# Fitting a Helical Minibinder to a Neocarzinostatin Family Protein

A lone lysine supplied the only charged side chain in a site otherwise made of hydrophobic, small and neutral polar residues. That site belonged to our target, a neocarzinostatin family protein from Streptomyces.

The target sequence: MKHRIKARTVGKGIALASAGFAAALALSTSASAAPSLSVSPNSSLSDGQSVTVSGSGYKPGSTIVLLQCDGDKPQGTACDKQALVAAAADAKGGIKATFTVHKQFTGSNMAGGSGTSKVDCSSGHCYIGATDASHPGAQGAGVVLTFS

The starting minibinder, 78 residues long: QNPPRFLSDEELERLFRKFMELLEAGKSDEVARELGEYEGLSSKQAERFREMARRELKENPESESARMLLGLLEFFAA

Co-folded model of the target and the binder:
């Protein structure tokens, strides 16, 4: 009598997966709050309109670069480098700056590539993004702009 | 048309002081516009420009304008 088969041979692999998930979650909780950005107003915009950009969660003293970009292209690859604004993060990690938005511009690749493109924010999706000038590959979430 | 052009050391120094004045006046958009349209700095001139900004920051560690200029120059570097 015996058995029964200890058909047990198959159940073992699954238990190991559970332990791995717990460790991965612990790593993801150590991230400091990602920088956040807001733009007011961000809708019903006119070409050449000034908006207020505010942000938090930046490293104090860092230079933060603000750019309007084409949201229908890979991130950072079609941005209006002539309208770039720099803001210094204050001691609390906050930024505030005035930014002039445009409905149309020549987009430049600011993500390490080359090339330009015509951007039309009235027929496409544009955004204002922010990046640390010393770590230009790490952009936080941008703010979508809607033009009238 | 803004073709690349060679700047002498004296012209680089004047451009550096101009950008510092603009940044002190809160006109970072004007500095960025000139850097974006002015693609005439060679890699050597760009590094010399960054060194001027680093020297200023070393002498005046609290200079927001020098820190911003260095950040912009590093951002525009290839």

Nothing was measured at the bench; all structures and effects on binding were computed. Each trial altered the best design so far, the baseline.

## Helix 2 and the target's backbone

The first trial was Ser28Pro, in the binder's helix 2, where serine lay against the target's Ala86 and hydrogen-bonded to its backbone. The substitution was predicted to destabilize the complex. No reliable binding arrangement emerged, perhaps because proline has no hydrogen to donate and constrains the backbone.

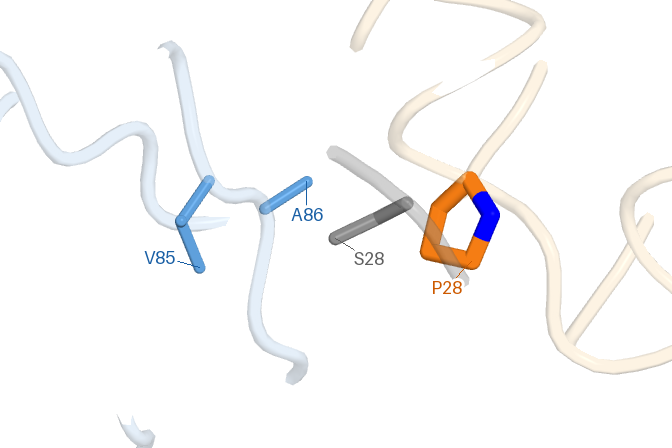
Ser28Pro beside target Val85 and Ala86, with the old side chain gray, the new one orange and target residues blue. Dashes in these pictures mark polar contacts in a single prediction; a bond that most other predictions lack is treated as absent in the text.

Next came Arg33Asp, Glu37Asp and Glu39Ser. Arg33 and Glu37 grazed the target's Gln82, while Glu39, in a loop, formed a salt bridge with that lone lysine, Lys81. The prediction was a less stable complex. Asp33 hydrogen-bonded to Gln82, but the other two held no lasting contact, and losing the bridge may have outweighed the gain.

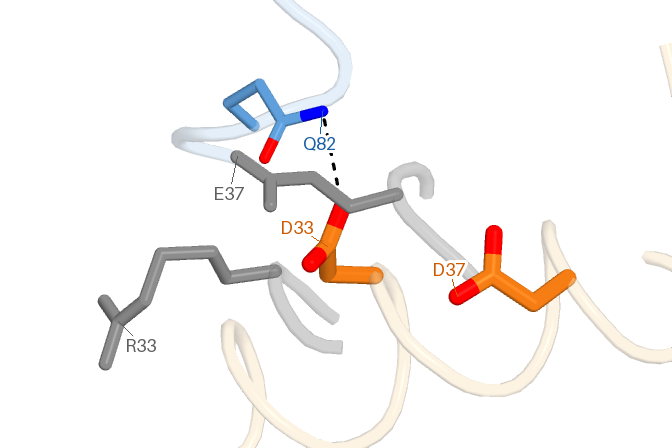
Arg33Asp and Glu37Asp near target Gln82.

Asp29Thr replaced a helix 2 residue that only brushed target Gln82 and Leu84. It was predicted to stabilize the complex and became the baseline. Thr29 rested on target Val85 and hydrogen-bonded to the Ala86 backbone, while binder Arg33 gained bonds to the backbone of Gln82 and Ala83. Some packing on target Leu84 and Pro136 was lost, but threonine's methyl and hydroxyl probably suited a strand offering both greasy side chains and polar backbone.

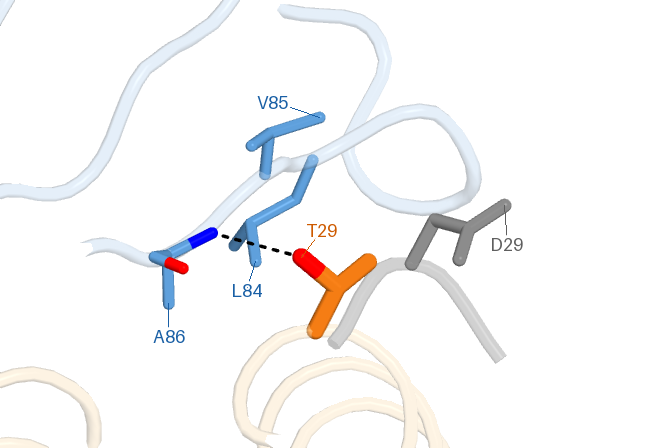
Asp29Thr alongside target Leu84, Val85 and Ala86.

## Helix 4, the tail and the neighboring helix

Glu39Ile, Met68Trp and Phe76Ala arrived together. Glu39 now had no persistent partner; in helix 4, Met68 lay on target Thr63, Ala87 and Ala88, and Phe76 on Leu84. The set was predicted to destabilize the complex greatly, leaving no trustworthy placement. Crowding by tryptophan or loss of the phenyl ring could have contributed.

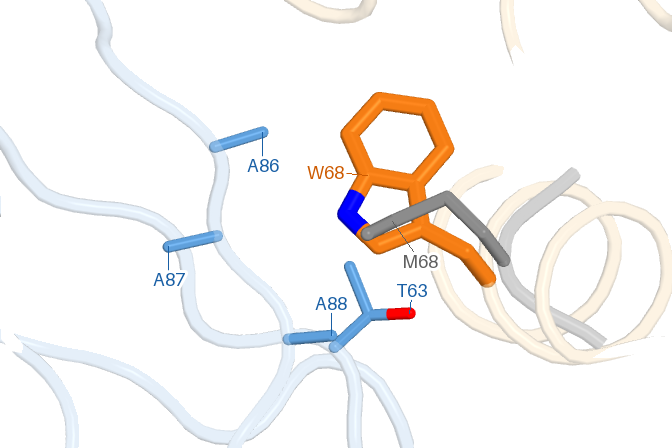
Met68Trp laid onto the earlier design's pose, near target Thr63, Ala87 and Ala88.

Ala78Gln changed the binder's terminal residue, which had no regular contact with the target. Predicted to stabilize the complex, it was kept. The glutamine merely skimmed target Gly112 and Pro136, too little to explain the gain.

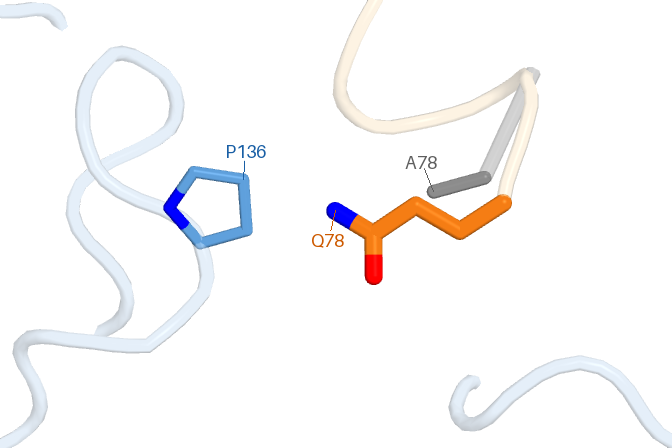
Ala78Gln near target Pro136.

The next trial combined Glu10Pro, Gly36Ala and Gly71Asp. Glu10, in helix 1, was off the interface, Gly36 made a backbone hydrogen bond to target Lys81, and Gly71 scarcely reached Thr63 and Ala133. The combination was predicted to stabilize the complex, and all three were carried forward. Pro10 stayed out of contact, Ala36 leaned on Lys81, and Asp71 both packed against and hydrogen-bonded to target Thr63 and Ser134. Replacing flexible glycines may also have steadied helices 2 and 4, though no substitution could be credited separately.

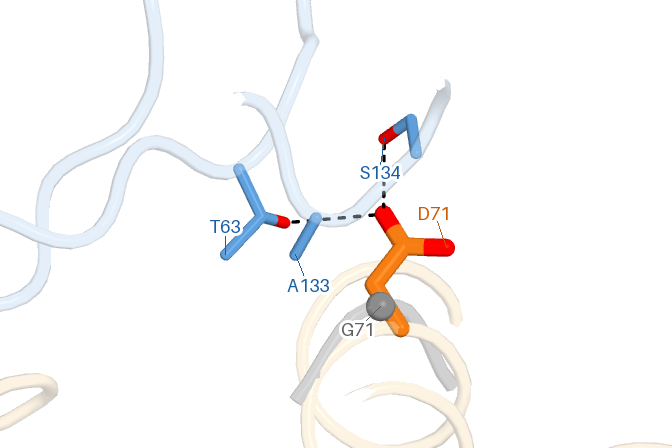
Gly71Asp among target Thr63, Ala133 and Ser134.

Then came Arg33Lys, Glu39Asp and Leu72His. Arg33 ran along target Gln82, Ala83 and Leu84, bonding to the backbone of each; Glu39 again paired with Lys81, and Leu72 touched Thr63. A large destabilization was predicted, with no dependable pose. Lysine cannot reproduce arginine's fan of hydrogen bond donors, which was one plausible cause; the more polar histidine was another.

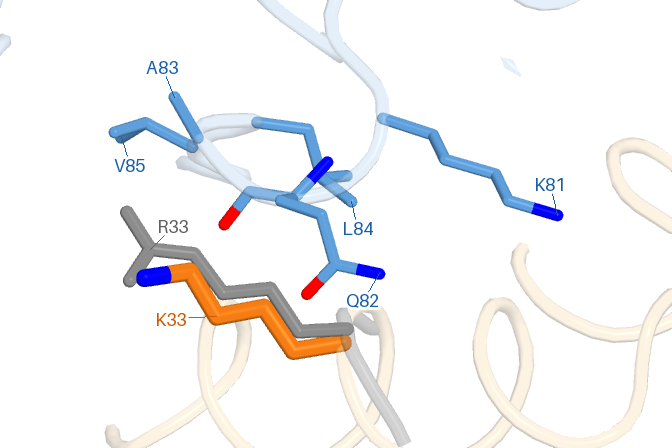
Arg33Lys beside the target stretch from Lys81 to Val85.

Ser28Leu, Glu64Thr and Glu74Ile followed. Ser28 still held target Ala86, while neither helix 4 glutamate had a settled contact. These substitutions were predicted to stabilize the complex and entered the baseline. Leu28 traded the hydrogen bond for packing across target Thr63, Ala86 and Ala87, Ile74 met Ser134, and Thr64 remained free. Binder Gln78 also gained a bond to the target's Met110 backbone and packing on Pro136, while Met68 loosened its hold. Broader nonpolar coverage may have explained the joint gain.

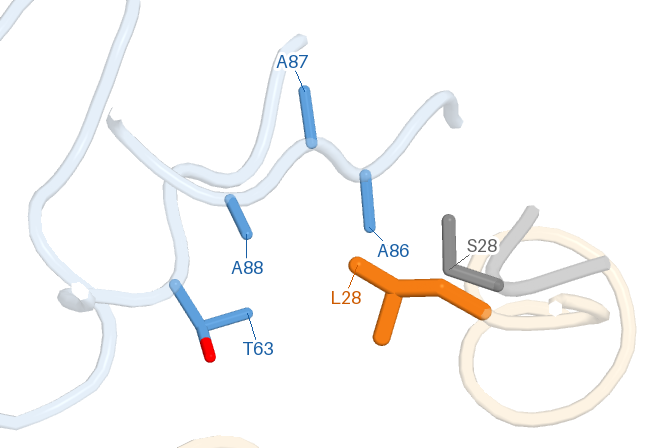
Ser28Leu facing target Thr63, Ala86, Ala87 and Ala88.

## Around Lys81 and behind the binding face

Ala36Asp put an acid where alanine had rested against target Lys81. It was predicted to destabilize the complex severely. Yet Asp36 kept the packing and added a salt bridge. Presumably the bridge could not repay the cost of stripping water from a carboxylate and placing a poor helix former in helix 2.

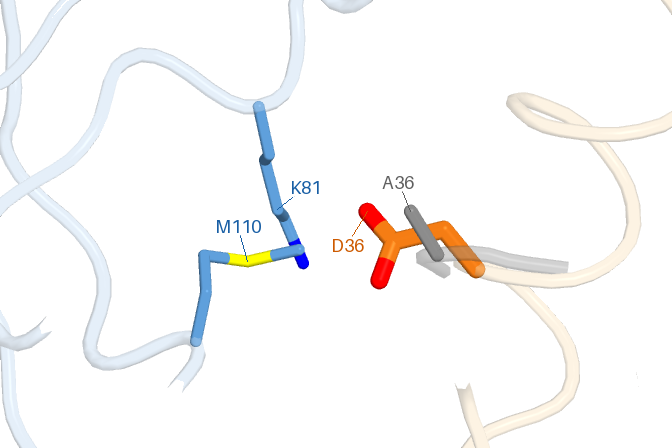
Ala36Asp with target Lys81 and Met110.

Phe19Ile, Leu35Ala and Glu39Ser changed three residues with no sustained target contact. The modelled complex was strongly destabilized. Of the new residues, only Ser39 even grazed the target, at Lys81, while binder Asp71 shifted from Thr63 toward Ser134 and Ile74 let go of Ser134. Smaller hydrophobic side chains may have weakened the binder's internal support.

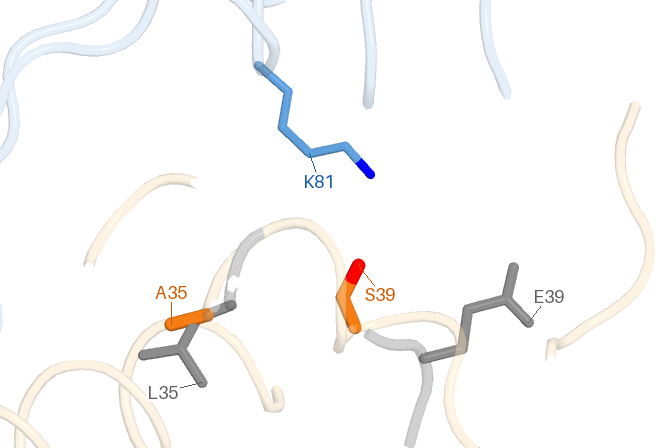
Glu39Ser and Leu35Ala near target Lys81.

Phe19Ile was then tried alone, at its helix 1 position outside the interface. It was predicted to destabilize the complex, though less than the trio. Ile19 made no target contact, but Asp71 lost a bond to Thr63 and Ile74 again left Ser134. The bridge from binder Glu39 to Lys81 returned without rescuing the design. The effect probably travelled through the fold.

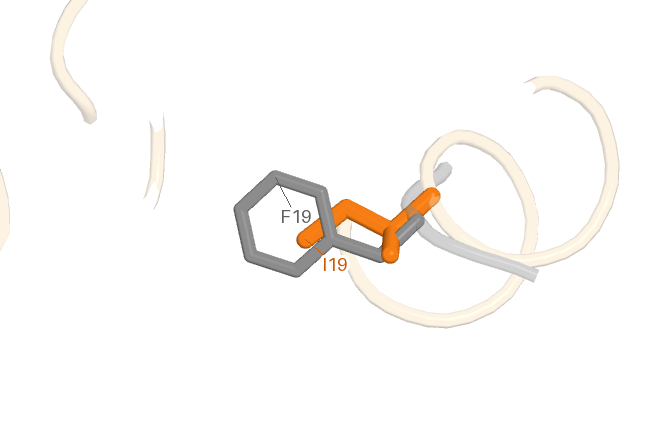
Phe19Ile, with no target residue close enough to draw.

## The rim near Ala88

Met68Gln replaced a methionine that by now only brushed target Thr63 and Ala88. Predicted stability was essentially unchanged, and the baseline stood. Glutamine brushed the same pair, suggesting that this position contributed little.

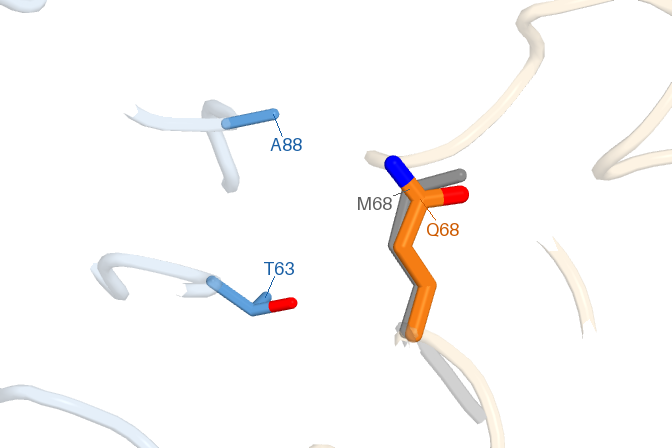
Met68Gln near target Thr63 and Ala88.

Met68Gln returned with Glu39Ser and Phe49Met, the latter in helix 3; neither added position had a firm target contact. The complex was predicted to be about as stable, and none was retained. Gln68 behaved as before, Ser39 skimmed Lys81 and Met49 stayed clear. Glu39 thus looked dispensable in this baseline.

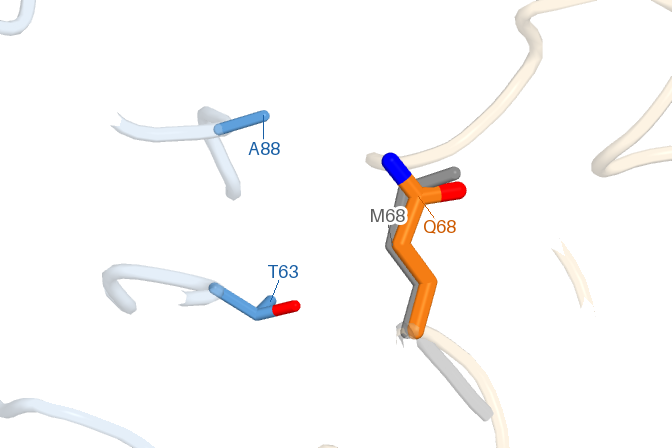
Met68Gln in the combined variant, beside target Thr63 and Ala88.

## The hydrophobic surface from Ala86 to Pro136

Arg33Lys, Asp71Val and Phe75Leu were tested together. Arg33 bonded to the target backbone from Gln82 to Leu84, and Asp71 to both the side chain and backbone of Thr63. Phe75 nestled among target Val65, Thr131, Ala133 and Pro136, sharing a backbone hydrogen bond with Ala133. The trio was predicted to destabilize the complex sharply. No credible pose remained, so lost hydrogen bonds and lost aromatic packing were both suspects.

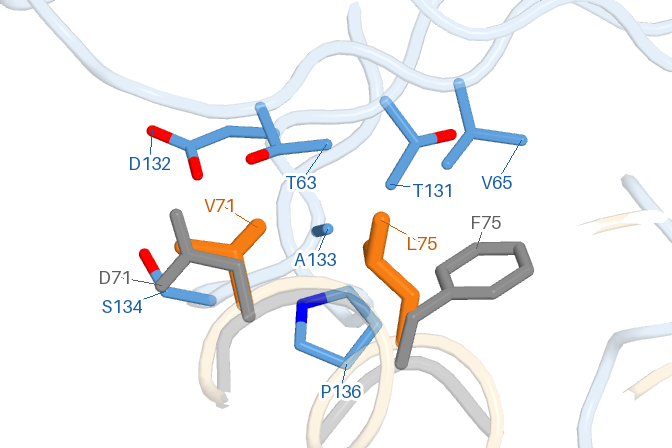
Phe75Leu and Asp71Val laid onto the earlier design's pose, near target Thr63, Val65, Thr131, Ala133 and Pro136.

Phe76Ile exchanged a ring that sat against target Met110. The computed effect was destabilizing. Isoleucine hardly reached the methionine, suggesting that the longer, flatter side chain was needed to span the gap.

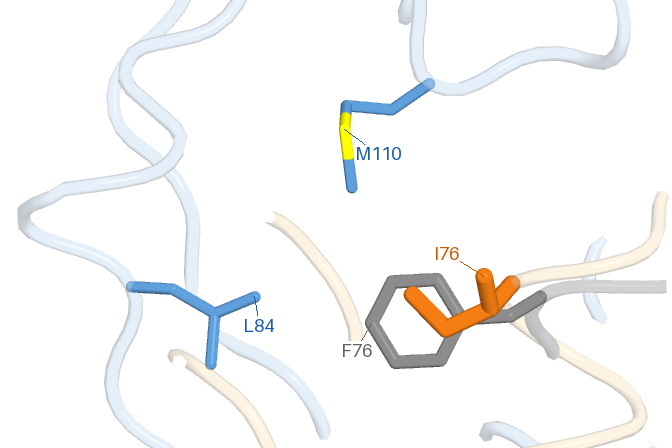
Phe76Ile near target Leu84 and Met110.

In helix 2, the next trial made Leu28Lys, Ala32Val and Glu37Ala. Leu28 covered target Thr63, Ala86 and Ala87, Ala32 lightly touched Leu84 and Ala86, and Glu37 now held the salt bridge with Lys81. A large loss of stability was predicted. Lys28 bonded to the Ala86 backbone and Val32 met Leu84, but Ala37 only grazed Gln82, and binder Thr29 and Arg33 each lost a bond to the target backbone. The new contacts apparently could not replace those bonds, the bridge and the leucine's packing.

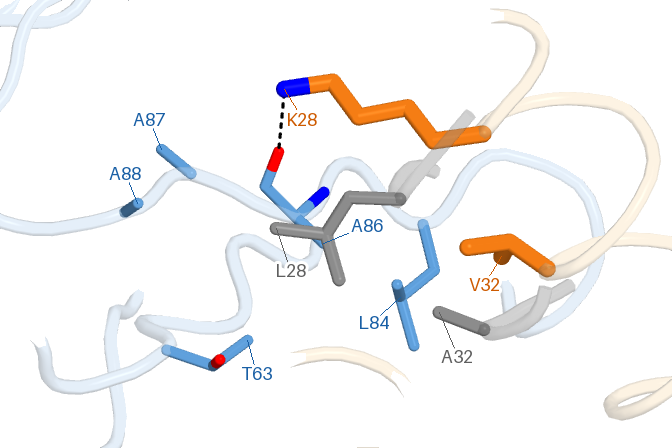
Leu28Lys and Ala32Val facing target Thr63, Leu84, Ala86 and Ala87.

Leu28Ile, Leu72Thr and Phe75Gln altered the leucine over target Ala86, the leucine on Thr63 and the ring between Val65 and Pro136. Together they were predicted to destabilize the complex heavily, and the binder could not be placed with confidence. Making two hydrophobic contacts polar was a likely cause, although isoleucine's different branching may also have mattered.

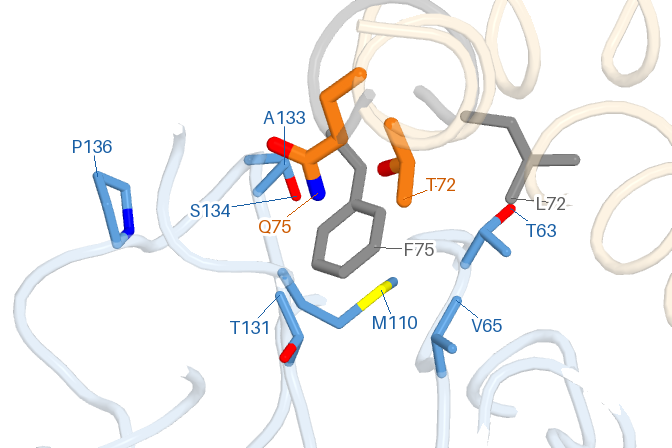
Phe75Gln and Leu72Thr near target Thr63, Val65, Ala133 and Pro136.

Leu72Tyr enlarged the helix 4 side chain lying against target Thr63. The predicted destabilization was large. Tyrosine reached both Thr63 and Ala86, but binder Leu28 and Asp71 lost their packing on Thr63, as though the ring had crowded its neighbors out.

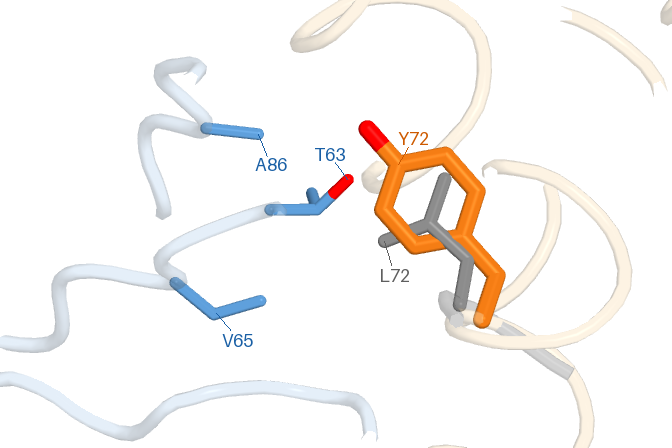
Leu72Tyr among target Thr63, Val65 and Ala86.

Leu28His replaced the leucine spanning target Thr63, Ala86 and Ala87. It was predicted to destabilize the complex. Histidine kept only Ala86, and binder Ile74 lost Ser134, although Met68 regained Thr63 and Ala88. A polar ring probably covered this patch less well than leucine.

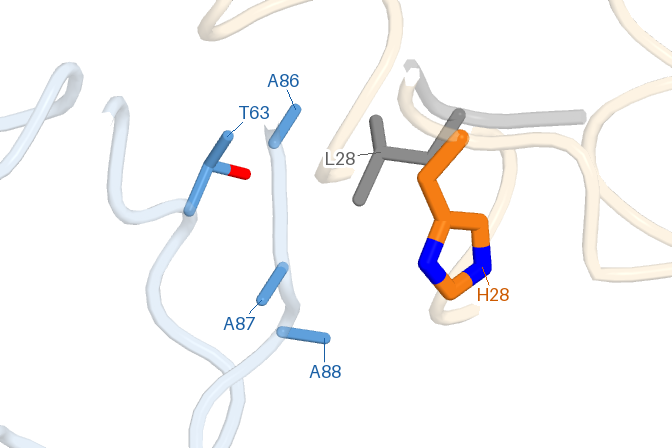
Leu28His facing target Thr63, Ala86, Ala87 and Ala88.

## The whole interface

The best design carried Glu10Pro, Ser28Leu, Asp29Thr, Gly36Ala, Glu64Thr, Gly71Asp, Glu74Ile and Ala78Gln. It was predicted to form a far more stable complex than the starting design, with a confidently modelled interface.

Its sequence: QNPPRFLSDPELERLFRKFMELLEAGKLTEVARELAEYEGLSSKQAERFREMARRELKENPESTSARMLLDLLIFFAQ

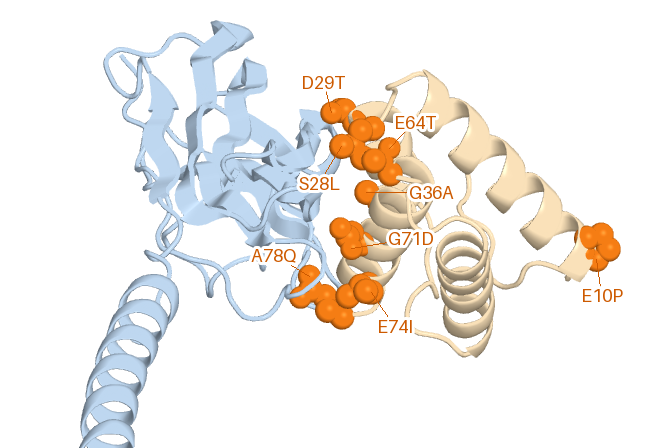
The final complex, with the target pale blue, the binder pale orange and side chains that differ from the start as orange spheres.

So what did this target want? On binder helix 2, the predictions favored leucine at 28 over the target's alanines, with Thr29 and Arg33 hydrogen-bonding to exposed backbone. Target Lys81 was best met by a small, neutral Ala36, with the acid supplied by Glu37.

On helix 4, they favored a hydrogen bond acceptor at 71 and a leucine-sized hydrophobe at 72, both against target Thr63, and isoleucine at 74 against Ser134. Aromatic rings suited 75, between target Val65 and Pro136, and 76, against Met110, with glutamine at 78 reaching that methionine's backbone. Several of these preferences, including those at 33, 37, 71, 74 and 75, rested only on grouped substitutions.

The predictions argued against proline or histidine at 28, aspartate at 36, tyrosine at 72, and trimming either Phe76 or the supporting Phe19. An added contact, even a salt bridge to the lysine, was no guarantee of a more stable modelled complex.